The target is acylphosphatase: MPTARFIVGGRVQGVCYRASAREQALALGVAGHAVNRRDGSVEVLACGEPAALDALERWLRQGPPAARVDTLSREDLPEQDLHGFHTA

The starting binder is a nanobody, numbered sequentially along its chain: EVQVVESGGGLVQPGGSLRLSCAASGFSSGSIIIAYGWYRQAPGNQHERVAIIFDTGSTSYPDSVKGRFTISRDNAKNTGYLQMNSLKSEDTAVYYCATAILGPGIPQTVYWGQGTQVTVSS

Structure prediction before any mutation:
């Protein structure tokens, strides 16, 4: 399955960003994780159909209401076979 | 208020067919339903994705249902459909619909239905 890593910067920790990203991922059939990084950013690893990754990216640029997304980078990775979507 | 309502579940014999519907309503005009997804859960098991269709028309199925189940959508009716053919006892589960909806000035939001029971039994 196509796979991408997103690094999301801004006010994205402590605002339900990871939990909201998981809701989006599950509805889009995306596996992977959303993890808080020590620098205040959130890493999102996403494995799914290309249309699903594009839809998830669109949401990641917005985030939940309390979030402020200042930056988003996307790195396409080799295809992976992941199951479930987890937060950490 | 946005609502997602599943229908079409029931009792069917092995080899039979059912068609599930997922009707979405209560969102503003100009909204886009990005995806309809069908999931199922049998007692003691995790949720399993069964089918998904995107606004681009692309679809995805796990191997367990590929060739037997077909997902489609009718954008004029804001309804997604799951045609289930050649049903087996292992298809017995509660089937849930999820939608991802993007509205004007509103972040993309996920809505789940209440579930509809499908029972495949002799």

Every structure and ranking here is a computed prediction rather than a measurement.

## Variant 1: position 100

The mutation p.Ala100Val enlarges a CDR3 alanine that only grazes target Leu28. The variant ranks far higher than the start and becomes the working design. Val100 packs against target Ala27 and Leu28, while binder Tyr39 gains contact with target Ala27, and binder Val110 with target Glu23. The extra methyl groups probably fill a gap beside this hydrophobic stretch of helix.

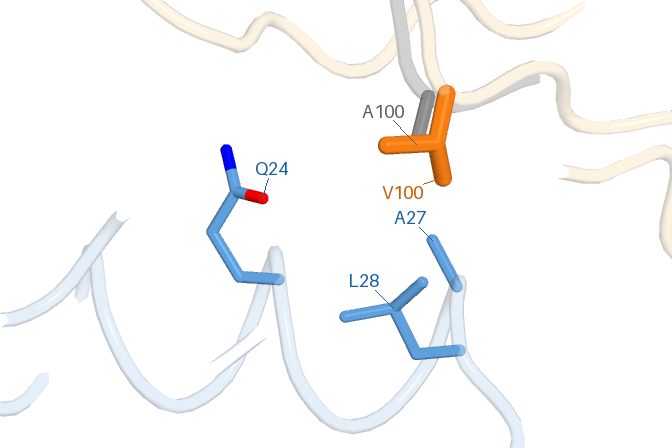
The p.Ala100Val site, with the old side chain gray, the new one orange, and target Gln24, Ala27 and Leu28 blue. In every panel, a dashed line is a polar contact in that particular model; the discussion ignores those that don't recur across predictions.

## Variant 2: position 108

In CDR3, p.Gln108Ile replaces a glutamine that packs against target Trp59 and hydrogen-bonds to target Gln24, Arg58 and the backbone of Ala55. Computed binding goes down sharply, so glutamine stays. No reliable pose emerges, plausibly because isoleucine's side chain cannot form hydrogen bonds.

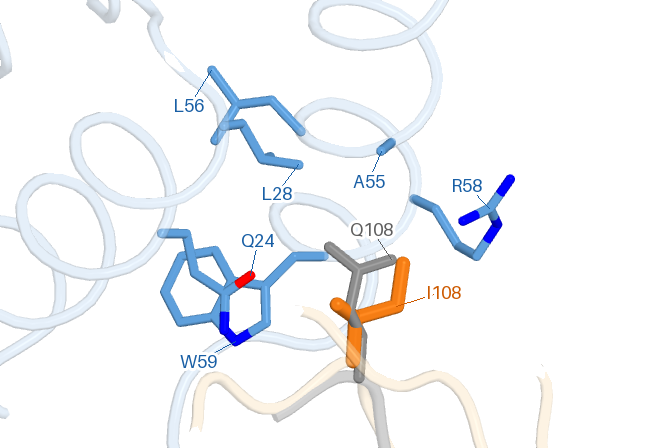
p.Gln108Ile, overlaid on the earlier pose, with target Gln24, Leu28, Ala55, Arg58 and Trp59.

## Variant 3: position 35

With p.Ala35Ser, a CDR1 residue that brushes target Leu28 gains a hydroxyl. This ranks higher and is carried forward. Ser35 makes only faint contact with target Ala27 and Leu28, which leaves the gain unexplained.

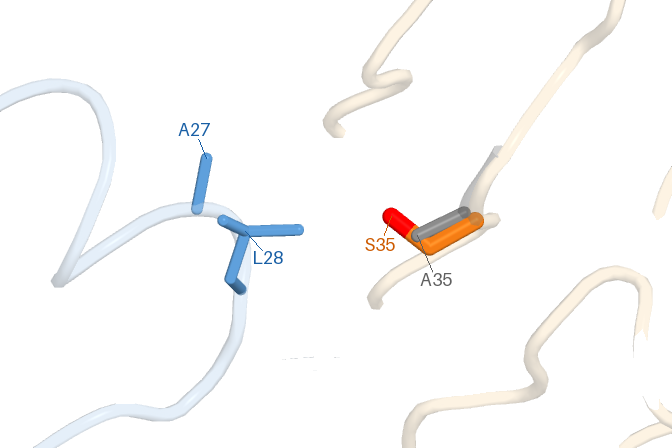
p.Ala35Ser beside target Ala27 and Leu28.

## Variant 4: positions 58, 100 and 109

Next comes p.Ser58Asn/p.Val100Leu/p.Thr109Gln. Ser58 in CDR2 grazes target Ala51; in CDR3, Val100 rests on target Ala27 and Leu28, and Thr109 skims target Gln24. Computed binding goes up, making this the working design.

Asn58 now packs against target Ala51 and Leu100 against target Leu28 and Trp59, while Gln109 stays peripheral. Binder Ile34 picks up target Ala55 and Arg58, and binder Phe54 also reaches that alanine. In exchange, binder Phe54 and Ser60 stop packing against target Glu49, and binder Gln108 loses its backbone hydrogen bond to target Gln24. Leucine's longer reach may help, though this variant alone cannot separate the mutations.

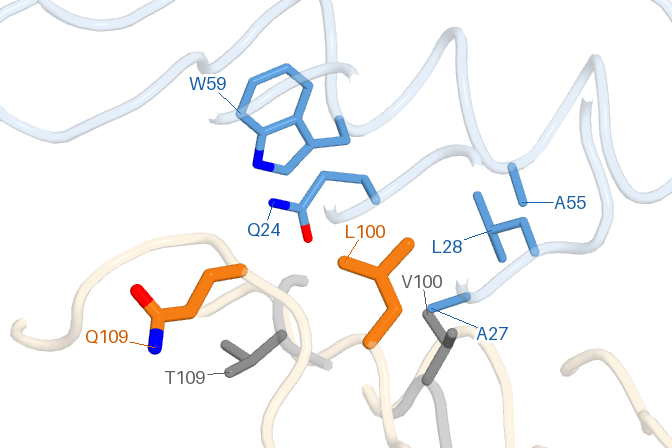
p.Val100Leu/p.Thr109Gln with target Gln24, Ala27, Leu28, Ala55 and Trp59.

## Variant 5: positions 52, 54 and 98

The set p.Ile52Phe/p.Phe54Trp/p.Ala98Tyr adds aromatic bulk. In CDR2, Ile52 meets target Leu28 and Phe54 covers target Ala51, Ala52 and Ala55; Ala98 in CDR3 has no consistent partner. The variant ranks far lower and is dropped. Its pose is uncertain, perhaps because larger rings crowd the interface or the nanobody itself.

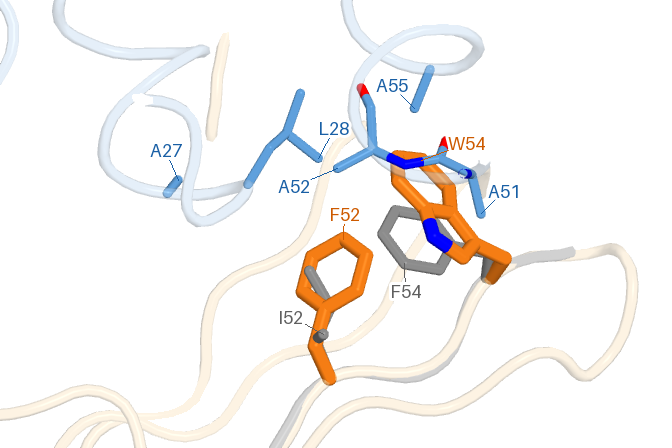
p.Ile52Phe/p.Phe54Trp on the earlier pose, with target Ala27, Leu28, Ala51, Ala52 and Ala55.

## Variant 6: position 35

Back in CDR1, p.Ser35Leu puts a hydrophobic side chain where serine lightly touches target Leu28. Computed binding falls steeply, and serine is retained. There is no dependable pose, but the tolerance of alanine and serine suggests room for only a small residue.

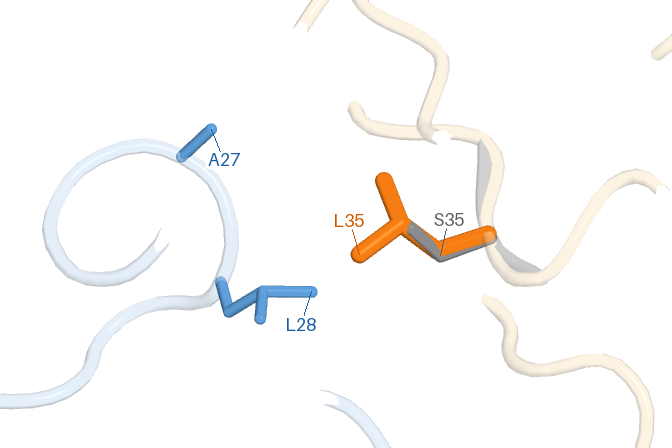
p.Ser35Leu on the earlier pose, with target Ala27 and Leu28.

## Variant 7: position 58

The CDR2 mutation p.Asn58Trp replaces the asparagine lying against target Ala51. It ranks far below the working design and is set aside. The binder cannot be placed with confidence; the indole may be too large for this spot.

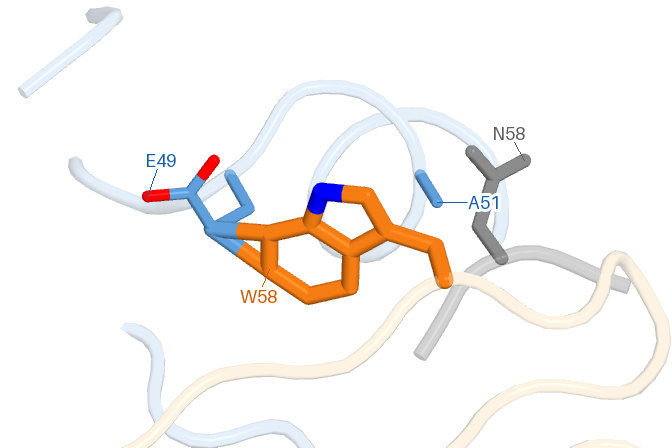
p.Asn58Trp near target Glu49 and Ala51.

## Variant 8: position 58 again

At the same contact with target Ala51, p.Asn58Met substitutes a flexible, nonpolar chain. Computed binding goes far down, so asparagine remains. Again no clear pose forms. Since serine and asparagine are both accepted, the position seems to prefer short, polar residues.

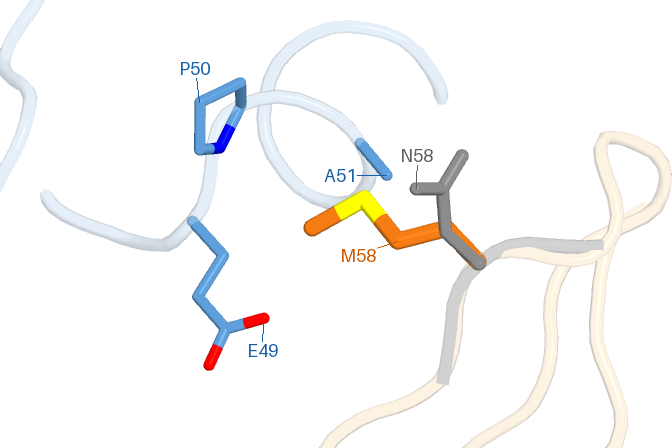
p.Asn58Met on the earlier pose, with target Glu49, Pro50 and Ala51.

## Variant 9: positions 98, 100 and 110

All of p.Ala98Gly/p.Leu100Trp/p.Val110Ile lies in CDR3. Ala98 makes no lasting contact, and Leu100 meets target Leu28 and Trp59. Val110 packs against target Gln24 and Ala27, its backbone hydrogen-bonding to that glutamine. The combination ranks much lower and is discarded. With the pose unresolved, crowding by tryptophan is one possible cause, and a backbone loosened by glycine another.

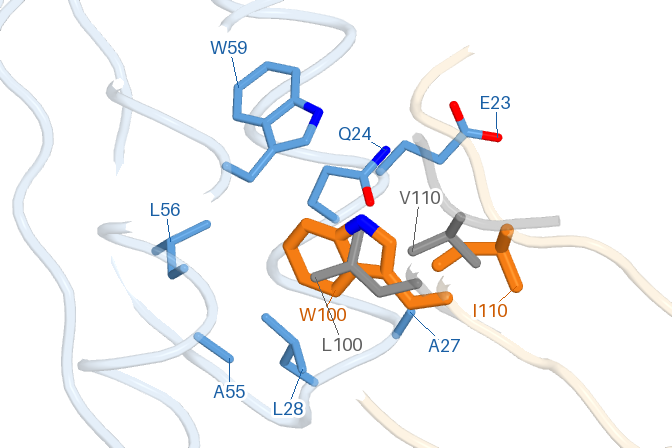
p.Leu100Trp/p.Val110Ile with target Glu23, Gln24, Ala27, Leu28 and Trp59.

## Variant 10: positions 55, 107 and 110

Charges move in p.Asp55Tyr/p.Pro107Ala/p.Val110Asp. Asp55 in CDR2 forms a salt bridge with target Arg58; in CDR3, Pro107 grazes target Pro65 and Val110 lies on target Gln24 and Ala27. Computed binding drops heavily, and none is kept. No convincing complex is predicted. Losing the salt bridge could be costly, as could pressing a charge against target Ala27.

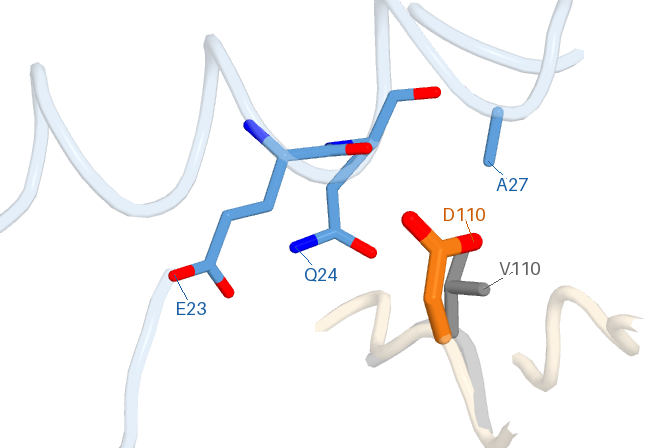
p.Val110Asp on the earlier pose, with target Glu23, Gln24 and Ala27.

## Variant 11: position 102

In CDR3, p.Leu102Phe changes the leucine resting against target Arg58. The result ranks far lower, so leucine stays. The pose is unreliable. Aromatic rings can stack on arginine, but a rigid ring may not fit the space leucine occupies.

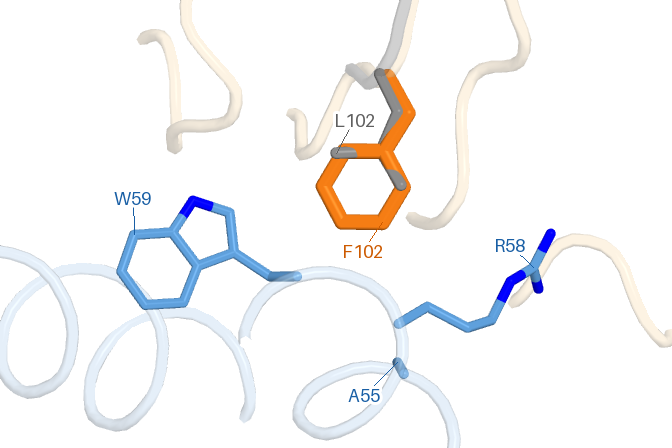
p.Leu102Phe on the earlier pose, with target Ala55, Arg58 and Trp59.

## Variant 12: position 100

The reversion p.Leu100Val shortens the CDR3 side chain touching target Leu28 and Trp59. Computed binding goes down sharply, and leucine is kept. No trustworthy pose remains, possibly because valine falls short of target Trp59. Yet valine gave a defined interface before binder Asn58 and Gln109 arrived, so its effect appears to depend on the surrounding sequence.

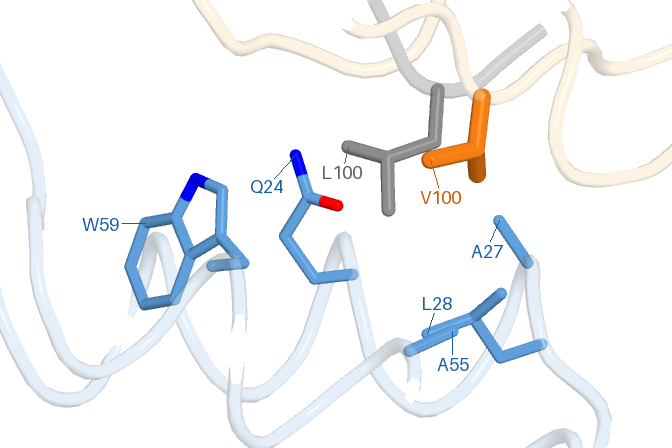
p.Leu100Val with target Gln24, Ala27, Leu28, Ala55 and Trp59.

## Variant 13: positions 52, 58 and 100

The set p.Ile52Trp/p.Asn58Phe/p.Leu100Ile alters CDR2 contacts with target Leu28 and Ala51, and the CDR3 contact with target Leu28 and Trp59. It ranks far lower and goes no further. The pose is undefined. Phenylalanine runs against the apparent preference at binder position 58, though tryptophan's bulk or isoleucine's branching could also matter.

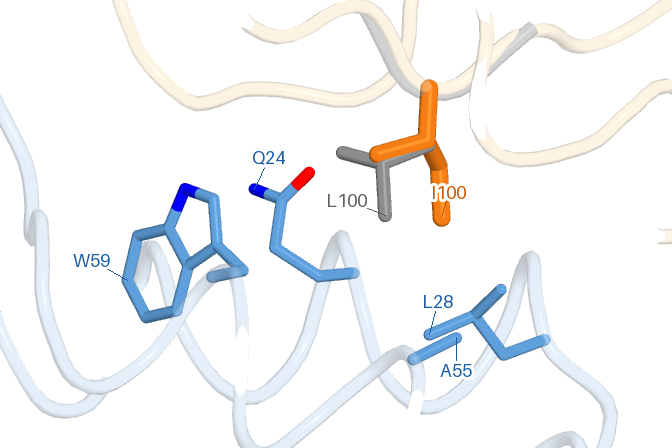
p.Leu100Ile on the earlier pose, with target Gln24, Leu28, Ala55 and Trp59.

## Variant 14: positions 35, 55 and 108

Each CDR changes in p.Ser35Arg/p.Asp55Gly/p.Gln108Ser. Binder Ser35 brushes target Leu28, and binder Asp55 pairs with target Arg58. In the working design, Gln108 packs against target Gln62 and makes a backbone hydrogen bond to target Trp59. A large fall in computed binding rules the set out. Without a credible pose, crowding at position 35, the missing salt bridge and reduced packing are all candidates.

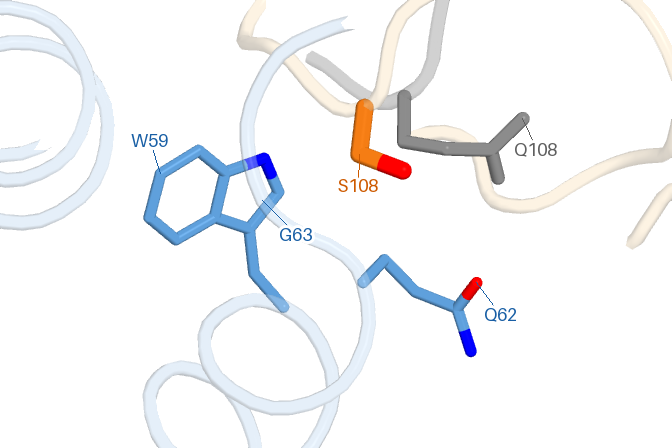
p.Gln108Ser on the earlier pose, with target Trp59, Gln62 and Gly63.

## Variant 15: positions 55, 58 and 100

With p.Asp55Glu/p.Asn58Leu/p.Leu100Tyr, the CDR2 partners of target Arg58 and Ala51 change, along with the CDR3 leucine on target Leu28 and Trp59. The variant ranks much lower, leaving the working design unchanged. Its placement is uncertain. Glutamate preserves the charge, so size or polarity at these sites is the likelier problem.

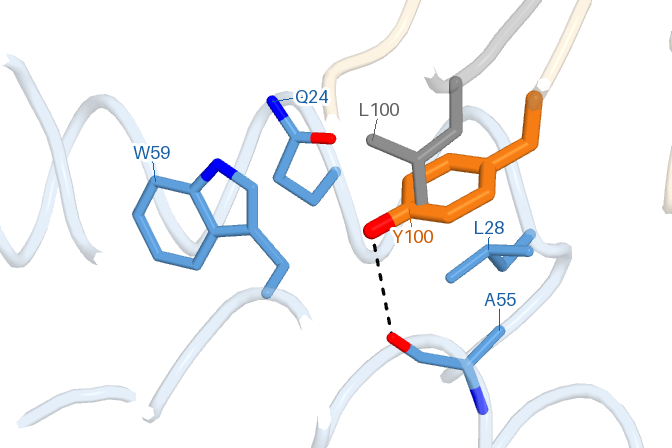
p.Leu100Tyr with target Gln24, Leu28, Ala55 and Trp59.

## Variant 16: positions 32, 58 and 109

In p.Ile32Thr/p.Asn58Ser/p.Gln109Thr, a CDR1 mutation joins two reversions. Binder Ile32 skims target Arg58, Asn58 packs against target Ala51, and Gln109 grazes target Gln24 and Trp59. The ranking is about level, and the working design stands.

Thr32 and Ser58 touch the same partners lightly, while Thr109 hydrogen-bonds to target Gln24. Undoing both companion mutations from variant 4 at little cost suggests that Leu100 supplies most of that gain.

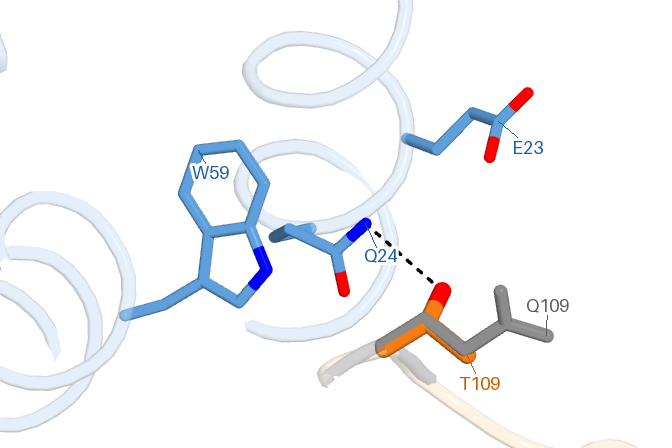
p.Gln109Thr with target Glu23, Gln24 and Trp59.

## Variant 17: position 60

The CDR2 mutation p.Ser60Lys puts a positive charge where serine hydrogen-bonds to target Glu49. Computed binding goes down steeply, so serine stays. No firm pose supports a new salt bridge. Lysine may be too long for a spacing that suits a hydroxyl.

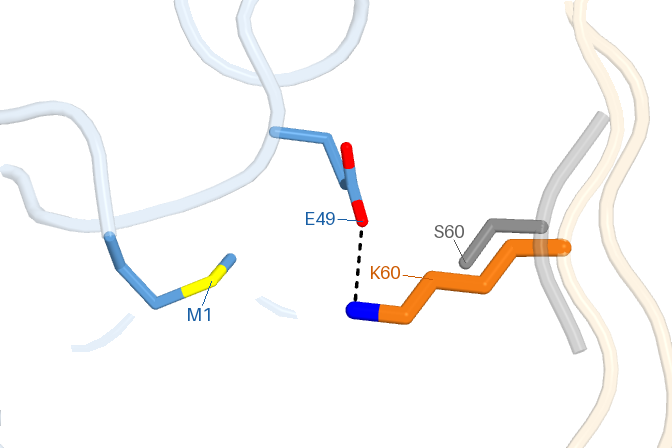
p.Ser60Lys with target Met1 and Glu49.

## Variant 18: positions 32, 109 and 110

The set p.Ile32Thr/p.Gln109Thr/p.Val110Pro changes light contacts with target Arg58, Gln24 and Trp59, plus the CDR3 valine that meets target Ala27 and holds target Gln24 through packing and a backbone hydrogen bond. It ranks far lower and is not adopted.

Pro110 packs against target Glu23, Gln24 and Ala27, but the hydrogen bond is gone. Binder Leu102 and Gln108 gain packing on target Trp59, and the Gln108 backbone bonds to target Gln24. Both threonines are tolerated in variant 16, so proline, which lacks a backbone NH, is the likely cause despite the added contacts.

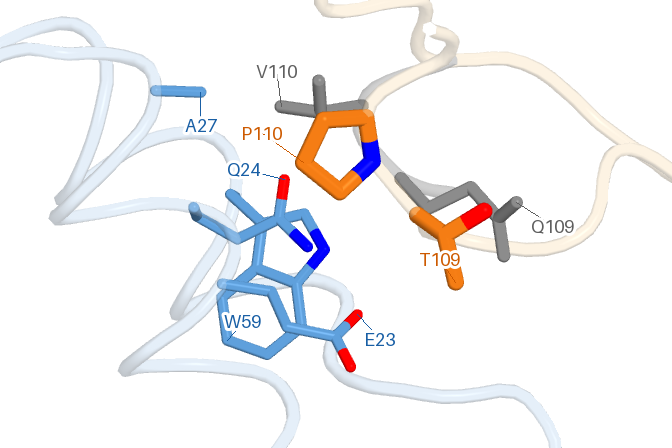
p.Gln109Thr/p.Val110Pro with target Glu23, Gln24, Ala27 and Trp59.

## Variant 19: positions 56, 58 and 110

Here the mutations are p.Thr56Asp/p.Asn58Ser/p.Val110Pro. In CDR2, Thr56 grazes target Ala51 and Asn58 packs against it, while Val110 in CDR3 holds target Gln24 and Ala27. Computed binding falls a long way, and the variant is dropped. No reliable pose is found. Proline is again a suspect, although the new charge may contribute.

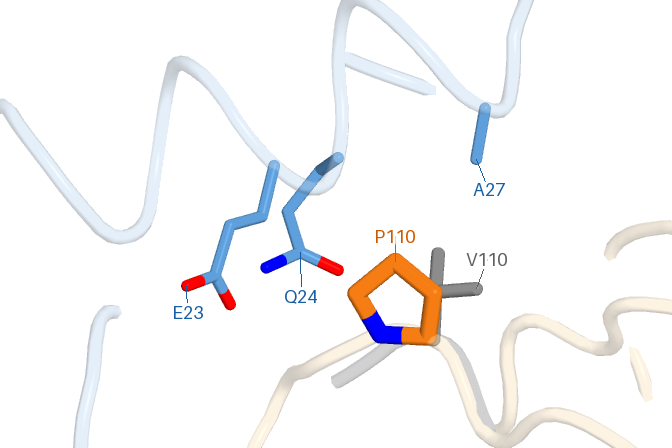
p.Val110Pro on the earlier pose, with target Glu23, Gln24 and Ala27.

## What this target wants

The best design is variant 4, which ranks far higher than the start and carries p.Ala35Ser/p.Ser58Asn/p.Ala100Leu/p.Thr109Gln: EVQVVESGGGLVQPGGSLRLSCAASGFSSGSIIISYGWYRQAPGNQHERVAIIFDTGNTSYPDSVKGRFTISRDNAKNTGYLQMNSLKSEDTAVYYCATLILGPGIPQQVYWGQGTQVTVSS

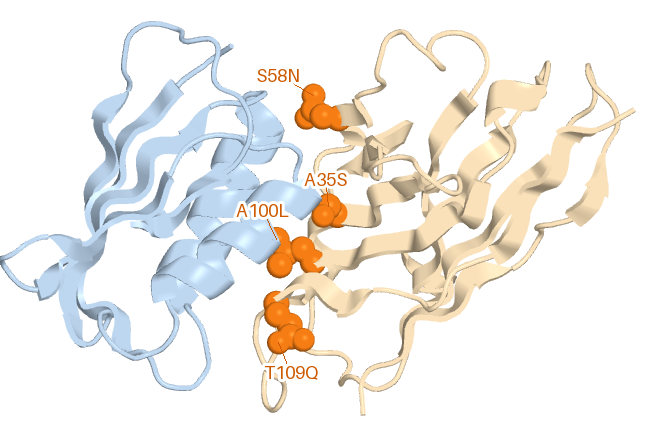
The final complex, with the target pale blue, the binder pale orange and side chains that differ from the start as orange spheres.

The predictions favor closely fitted hydrophobic side chains over the target's helices. The clearest case is leucine at binder position 100, spanning target Leu28 and Trp59. Around it, binder Ile52 meets target Leu28, Phe54 covers target Ala51, Ala52 and Ala55, and binder Ile34 and Leu102 rest on target Arg58. Binder Val110 and framework Tyr39 cover target Ala27.

The favored polar contacts pair binder Asp55 with target Arg58, Ser60 with target Glu49, and Tyr39 with the backbone of target Ala27. Binder Gln108 and Val110 add backbone hydrogen bonds to target Trp59 and Gln24, respectively. Serine suits binder position 35 and a short polar residue suits 58, while 32 and 109 appear more forgiving.

In the binder, the predictions argue against bulk at 35 or 58, lysine at 60, phenylalanine at 102, isoleucine at 108, shortening Leu100 and, probably, proline at 110. Extra size appears to help where there is a gap to fill, but every variant that introduces an aromatic residue ranks far lower.